# Mutating a minibinder against an allene oxide cyclase barrel-like domain-containing protein

The target is an allene oxide cyclase barrel-like domain-containing protein.

Target sequence: MRPIRAASLGTATALAALLACAPAVSAAADTEPAPAKDHARVIVLTGRLAEQSRFPVNPGGAPAQGDRTVFRSILFDKDGQEVGETGGTCTTTRVTNGGAEECVVTYVLPGGQLAVQGMVFGHLVPGPPPSFDNAITGGTGKFDRARGSVHADTIGTGVRRFTIDLER

Starting binder: MQDEVLAEVKSKFTDEELKEELVALLKSKGVKGAEKHDVDHIINTLFGFFSFDELIKKLKEIAKKK

Folding the sequences together gives this model.
Amino acid sequence: MRPIRAASLGTATALAALLACAPAVSAAADTEPAPAKDHARVIVLTGRLAEQSRFPVNPGGAPAQGDRTVFRSILFDKDGQEVGETGGTCTTTRVTNGGAEECVVTYVLPGGQLAVQGMVFGHLVPGPPPSFDNAITGGTGKFDRARGSVHADTIGTGVRRFTIDLER
Amino acid sequence: MQDEVLAEVKSKFTDEELKEELVALLKSKGVKGAEKHDVDHIINTLFGFFSFDELIKKLKEIAKKK
Repeated sequence: MRPIRAASLGTATALAALLACAPAVSAAADTEPAPAKDHARVIVLTGRLAEQSRFPVNPGGAPAQGDRTVFRSILFDKDGQEVGETGGTCTTTRVTNGGAEECVVTYVLPGGQLAVQGMVFGHLVPGPPPSFDNAITGGTGKFDRARGSVHADTIGTGVRRFTIDLER
Repeated sequence: MQDEVLAEVKSKFTDEELKEELVALLKSKGVKGAEKHDVDHIINTLFGFFSFDELIKKLKEIAKKK
């Protein structure tokens, strides 16, 4: 079966065990016992928005439930090399309280894909775009059976830093 | 391509002039209060209310004012 090896205990996994993106645990038991940190995989990418189309329910009118955005961003690694792309759709679920939209997003990387999904809030409020966390619900190739989370920070105009935190 | 148009607009306008134009675009979508934020945050907000084709057209119109 899977080796249940405790990773080496002498490694202080960097204090970058920044727990800021720990997902809220829900009914799904997505928490695995993790005796050592060196088996967690974190991938940090920069995404630059390349294409976006909006499909409003009321063309020329106010925002509404059902408004859709389709987007694609190019992904770069820490050395600035293009390594993939991400894209998907977001659909507005409510326009109240700053707005909420549900997003389905795919990350296309060397060796496979990650399926990511979740809610983004505040998309109808002007100002600094809020950070958000979405769930990794699956993957292909090297990311087969992937779980975990993606944290997104807006770091420039049309530019986001994605922190992909893979669980084993 | 949008980066070129955005760079052209930024080169032709002061931040104050550009902010006035961009806030007006957001007001046309019913968005208020954007003037409280800096230009780069307003641009990021515009990405949430305009398709790229539409935004590029609006930015080109703004650039022609100078």

All structures and binding effects here are computed predictions, with no experimental measurements behind them.

## Step 1: H41D

Is the H41D variant predicted to retain, exceed or fall short of the binding of the starting design, our first reference?

Result: It far exceeds it, and becomes the reference.

His41, in the binder's third helix, rests against target Gly127 and Pro128, and aspartate touches the same residues. The contacts alone do not explain the gain, though a smaller or negatively charged side chain may suit this spot beside the target loop.

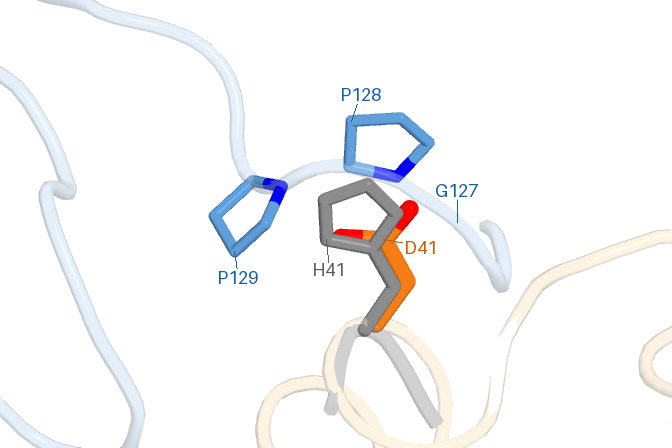
H41D beside target Gly127, Pro128 and Pro129, with the old side chain in gray, the new one in orange and target residues in blue. Only one of the repeated predictions is pictured each time, with dashes for its possible hydrogen bonds; the text counts only contacts that most of the models share.

## Step 2: F49R

Is the F49R variant predicted to bind more tightly than the reference?

Result: No, far less tightly.

Binder Phe49, in helix 3, lies against target Leu124, whereas arginine cannot be placed reliably. Trading a hydrophobic ring for a flexible, charged chain probably spoils that nonpolar contact. Phe49 stays.

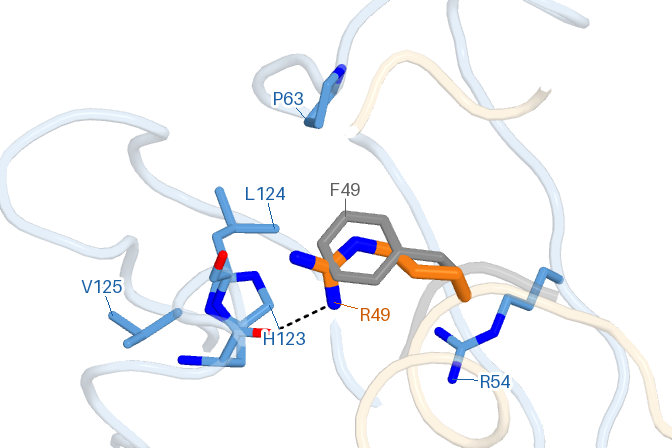
F49R with target Arg54, Pro63, His123, Leu124 and Val125.

## Step 3: H37N

Which tag fits the prediction for H37N: better, worse or tie?

Result: Worse.

From a binder loop, His37 hydrogen-bonds to the backbone of target Pro126 and leans on both Pro126 and Gly127. Asparagine keeps only the Gly127 contact. Although it can form hydrogen bonds, it may be too short to make this one. The mutation is dropped.

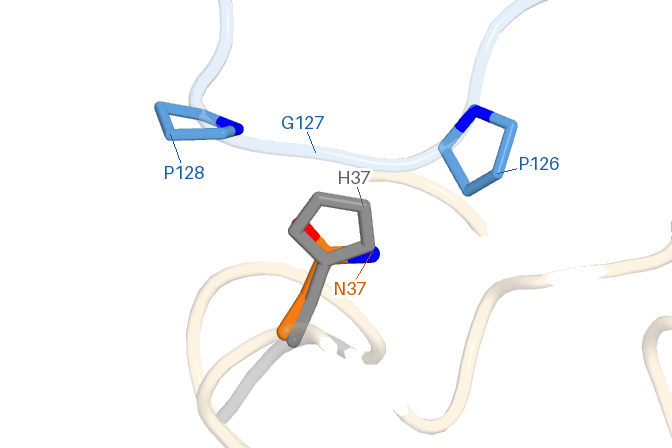
H37N with target Pro126, Gly127 and Pro128.

## Step 4: F52M

Is the binder expected to bind better with F52M?

Result: Yes, better, and the mutation joins H41D in the reference.

Phe52, in binder helix 4, touches Ala50 and Gln52 on a target strand and bonds backbone to backbone with Gln52. Methionine preserves all this and also reaches target Leu49 and Glu51. Its flexible chain may follow the strand more closely than a rigid ring, outweighing the loss of binder Phe47's contact with target Gly158.

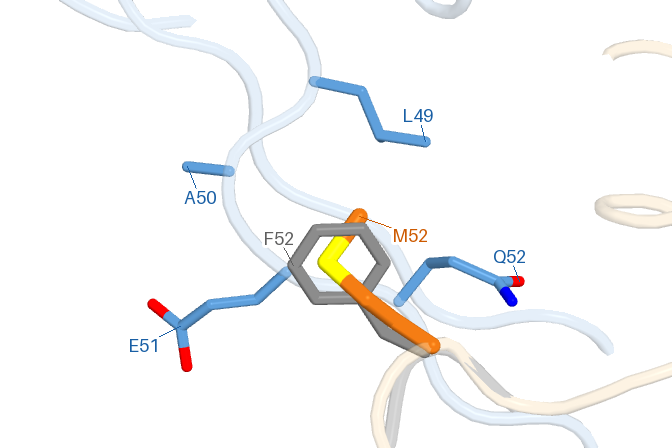
F52M with target Leu49, Ala50, Glu51 and Gln52.

## Step 5: F47S

Does F47S retain, exceed or fall short of the reference's modelled binding?

Result: It falls far short.

Phe47, in binder helix 3, nestles against target Leu49 and Thr157 while its backbone hydrogen-bonds to target Gln52. Serine's placement is uncertain, but so small and polar a side chain is unlikely to cover the same surface. Phe47 is kept.

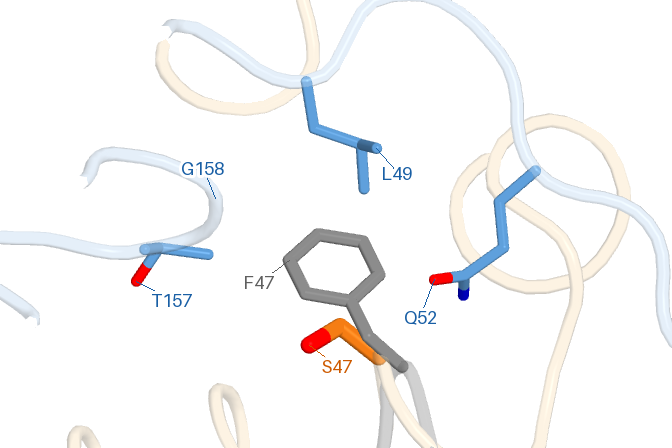
F47S with target Leu49, Gln52, Thr157 and Gly158.

## Step 6: H37P

Is the H37P variant computed to bind more tightly than the reference?

Result: No, far less tightly, so His37 remains.

Like asparagine, proline in this binder loop keeps target Gly127 but loses both the contact and the hydrogen bond with Pro126. Binder Thr45 also loses its bond to the target Gly127 backbone, and binder Met52 its packing against target Gln52. Binder Leu26, Phe47 and Phe49 gain contacts with target Pro126, Gly158 and Pro63, respectively, without making up the difference. Proline cannot donate a hydrogen bond, and its rigidity may reshape the loop.

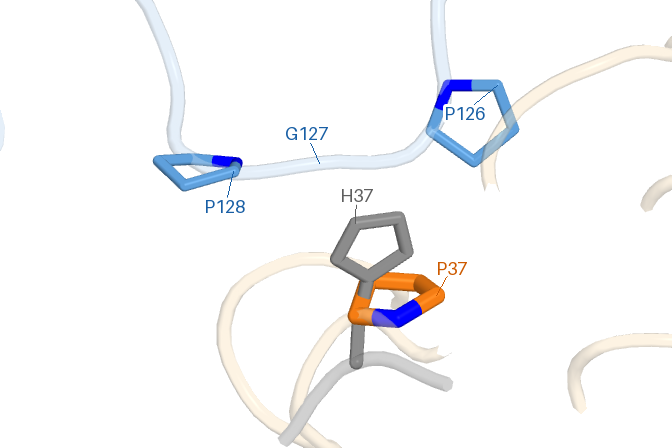
H37P with target Pro126, Gly127 and Pro128.

## Step 7: G48N

Is G48N predicted to be better, worse or a tie?

Result: Better. The reference now carries H41D, F52M and G48N.

Gly48, in binder helix 3, offers only a backbone hydrogen bond to target Arg54. Asparagine keeps it, settles against target His123 and bonds to that residue's backbone. The amide appears to reach a polar partner that glycine leaves unused. Binder Phe49 also gains contact with target Pro63, and the backbone of binder Met52 forms a further bond to target Gln52.

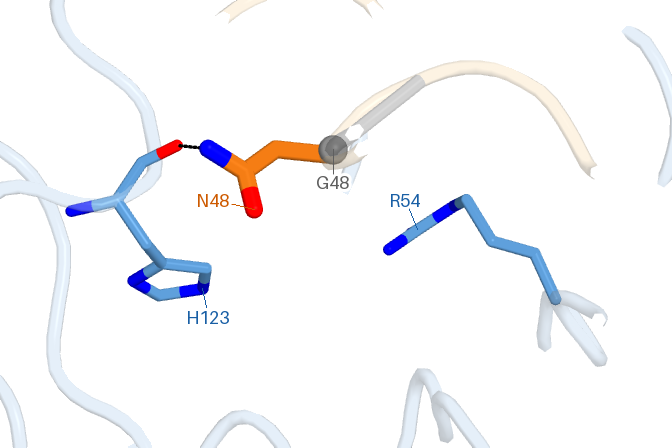
G48N with target Arg54 and His123.

## Step 8: D41W

Does predicted binding improve with D41W?

Result: No, it is far worse, and Asp41 stays.

Tryptophan in helix 3 keeps aspartate's contacts with target Gly127 and Pro128 and adds Pro126. Binder Asn44 now meets target Pro128, and the backbones of binder Phe47 and Phe50 bond to target Arg54. However, binder Ala34 and His37 lose their hold on Pro126, including the histidine's hydrogen bond. The bulky ring probably crowds them out. A preference for small size would also fit aspartate's advantage over histidine.

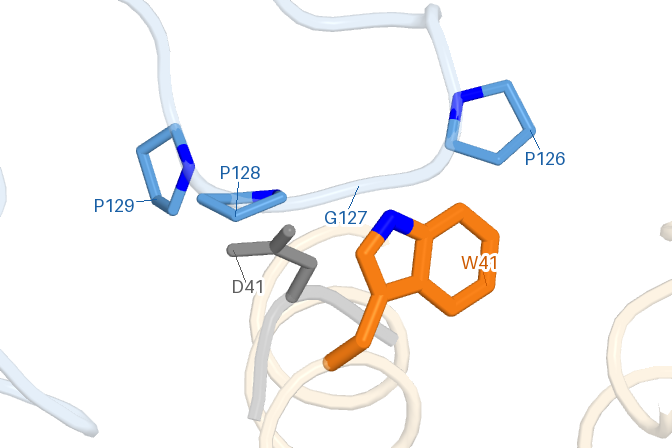
D41W with target Pro126, Gly127, Pro128 and Pro129.

## Step 9: N44T

Is N44T expected to retain, exceed or fall short of the reference's binding?

Result: It falls short and is set aside.

Asn44, in binder helix 3, touches target Pro129 and hydrogen-bonds to the target backbone at Gly156 and Gly158. Threonine holds only Pro129, probably because its hydroxyl lacks the amide's reach. The binder shifts, and its Asp40 and Ile43 both lose contact with target Thr157.

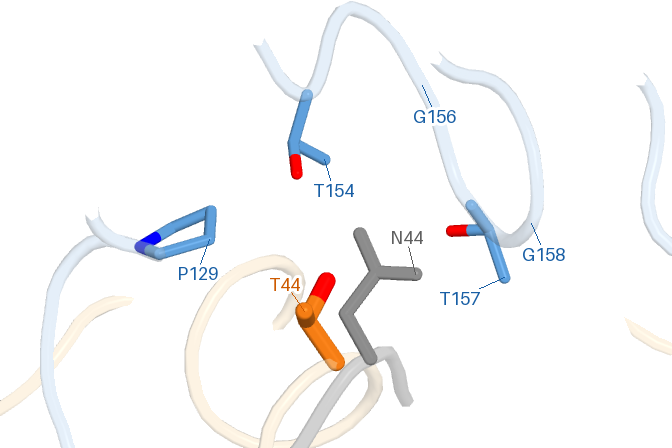
N44T with target Pro129, Thr154, Gly156, Thr157 and Gly158.

## Step 10: I43E

Is the I43E variant predicted to bind more tightly than the reference?

Result: No, about as tightly, so Ile43 is kept.

Ile43, in binder helix 3, sits against target Thr157. Glutamate does too and adds a hydrogen bond, while binder Phe47 also comes into contact with that threonine. Yet binder Asp40 loses its own bond to Thr157, and binder Phe49 leaves target Pro63. The gains and losses may cancel.

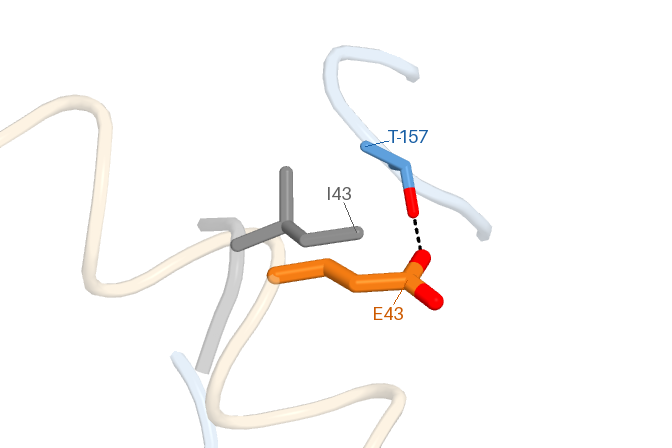
I43E with target Thr157.

## Step 11: K32L

How should the prediction for K32L be tagged: better, worse or tie?

Result: Tie.

Lys32, in a binder loop, only grazes target Pro126, as does leucine. A hydrophobic side chain seems to add little at the rim of the interface. The reference is unchanged.

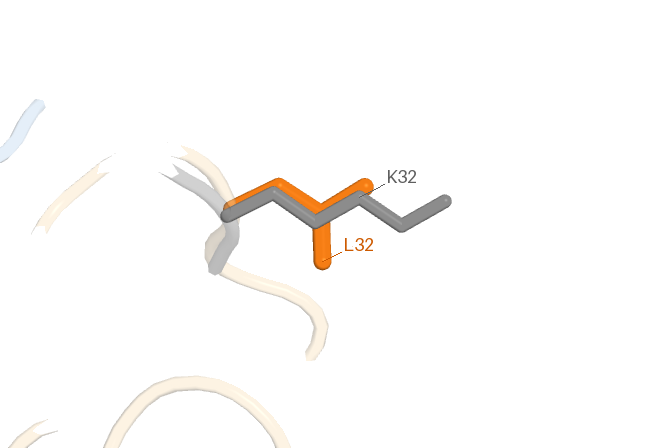
K32L, with no target residue near enough to draw.

## Step 12: D3T

Is the binder predicted to bind better with D3T?

Result: No, about the same.

Asp3, in binder helix 1, brushes target Arg48, while threonine makes no lasting target contact. Opposite charges can attract, but this pairing is probably too loose to matter. Asp3 stays.

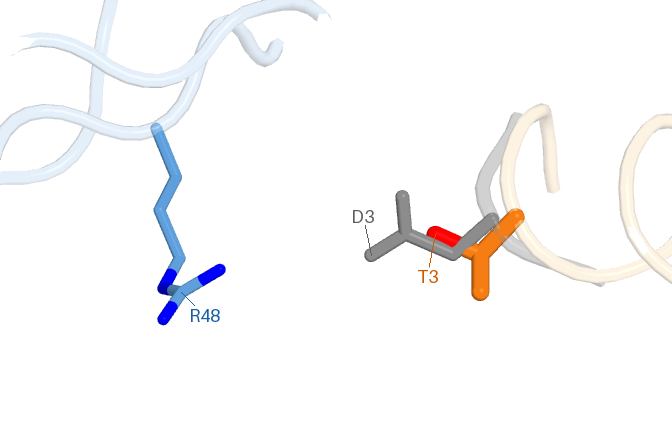
D3T with target Arg48.

## Step 13: A34M

Does A34M retain, exceed or fall short of the reference's computed binding?

Result: It falls far short.

Alanine and methionine in this binder loop both touch target Pro126. With methionine, however, binder Val31 and Thr45 lose contact with that proline, and binder His37 loses its hydrogen bond to it. The longer side chain likely wedges its neighbours away from the target. Ala34 remains.

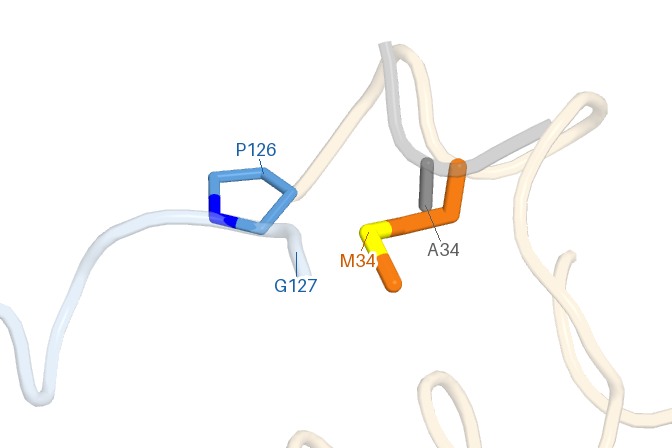
A34M with target Pro126 and Gly127.

## Step 14: K32Y

Is the K32Y variant expected to bind more tightly than the reference?

Result: No, about as tightly.

Tyrosine, like lysine and leucine, makes only glancing contact with target Pro126. Charged, aliphatic and aromatic side chains fare alike, suggesting that this binder loop position contributes little. Lys32 is kept.

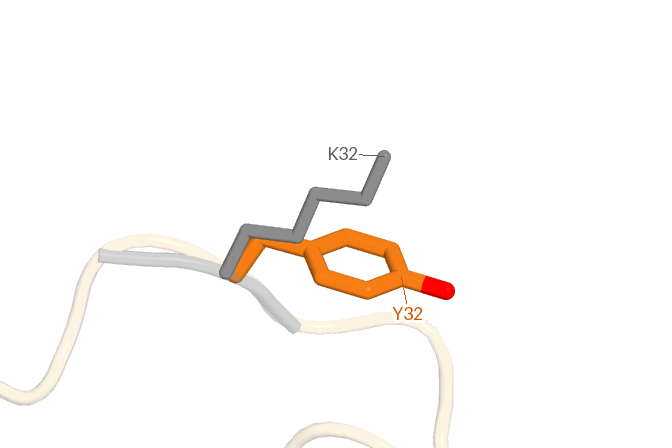
K32Y, with no target residue close enough to show.

## Step 15: S51Q

Is the computed outcome for S51Q better, worse or a tie?

Result: Worse, so the reference stands.

Ser51, in a binder loop, lies against target Ser53 and hydrogen-bonds to the backbone of target Arg54. Glutamine does the same and also leans on Arg54, while binder Gln2 gains a bond to the target Leu49 backbone. But binder Asp40 loses its bond to target Thr157, binder Phe49 leaves target Pro63, and binder Met52 loses its additional bond to target Gln52. The extra length may disturb the surrounding fit.

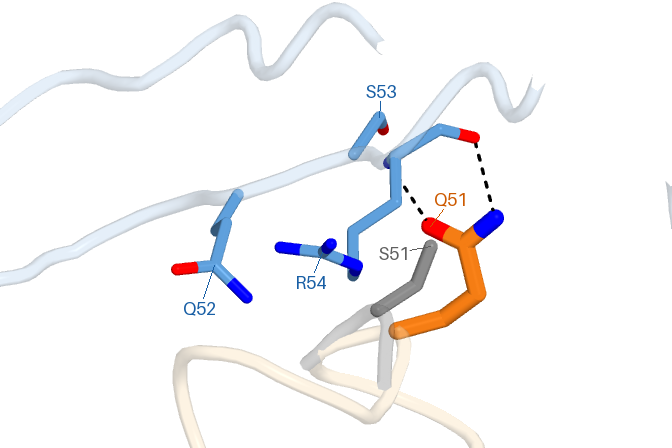
S51Q with target Gln52, Ser53 and Arg54.

## Step 16: S51E

Does modelled binding improve with S51E?

Result: No, it is far worse, and Ser51 stays.

Glutamate keeps serine's contacts and also rests on target Arg54, but the binder shifts. Although binder Phe47 gains target Thr157, binder Asp40 and Asn44 lose their bonds to target Thr157 and Gly156, respectively, and binder Phe49 loses target Pro63. As with glutamine, length is a plausible cause, and a negative charge beside the arginine does not rescue it.

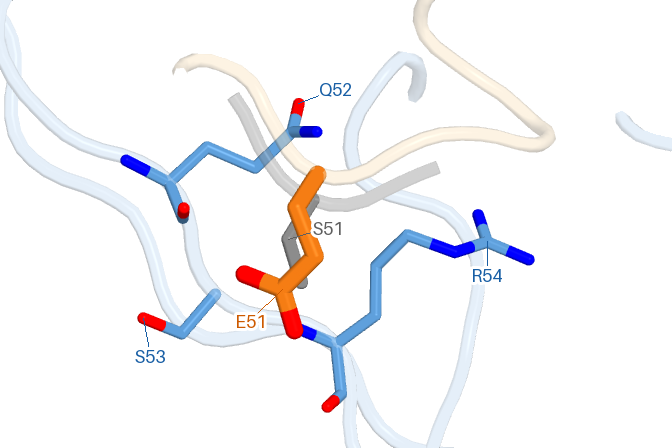
S51E with target Gln52, Ser53 and Arg54.

## H41D, G48N and F52M together

The best design carries these three mutations and is predicted to bind far better than the start, with a confidently modelled interface.

Final sequence: MQDEVLAEVKSKFTDEELKEELVALLKSKGVKGAEKHDVDDIINTLFNFFSMDELIKKLKEIAKKK

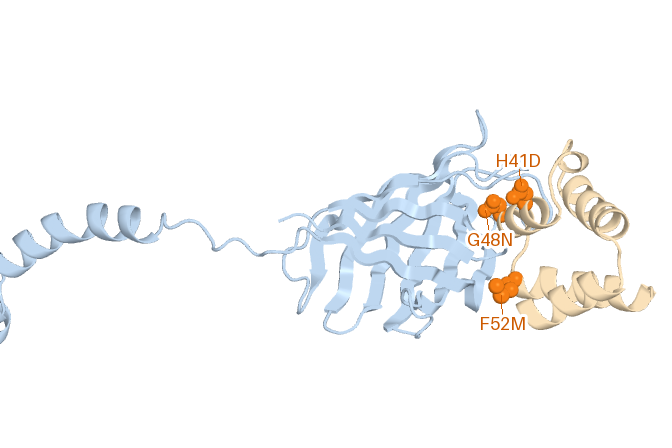
The whole complex, with the target in pale blue, the binder in pale orange and the H41D, G48N and F52M side chains as orange spheres.

## What the target wants from a binder

Around the target loop from Pro126 to Pro129, the predictions favor compact binder residues, Ala34 and Asp41, alongside His37 and Thr45, which hydrogen-bond to the target backbone. Binder Asn44, Asn48 and Ser51 follow the same principle, offering polar side chains of a length that reaches exposed backbone.

They also favor large hydrophobic binder residues: Phe47 against target Leu49, Phe49 against target Pro63 and Leu124, and flexible Met52 along the target strand from Leu49 to Gln52. Binder positions 3, 32 and 43 tolerate the replacements tried.

On the binder, the predictions argue against bulk at 34 or 41, longer side chains at 51, polar or charged replacements at 47 or 49, and mutations that give up the hydrogen bonds at 37 or 44.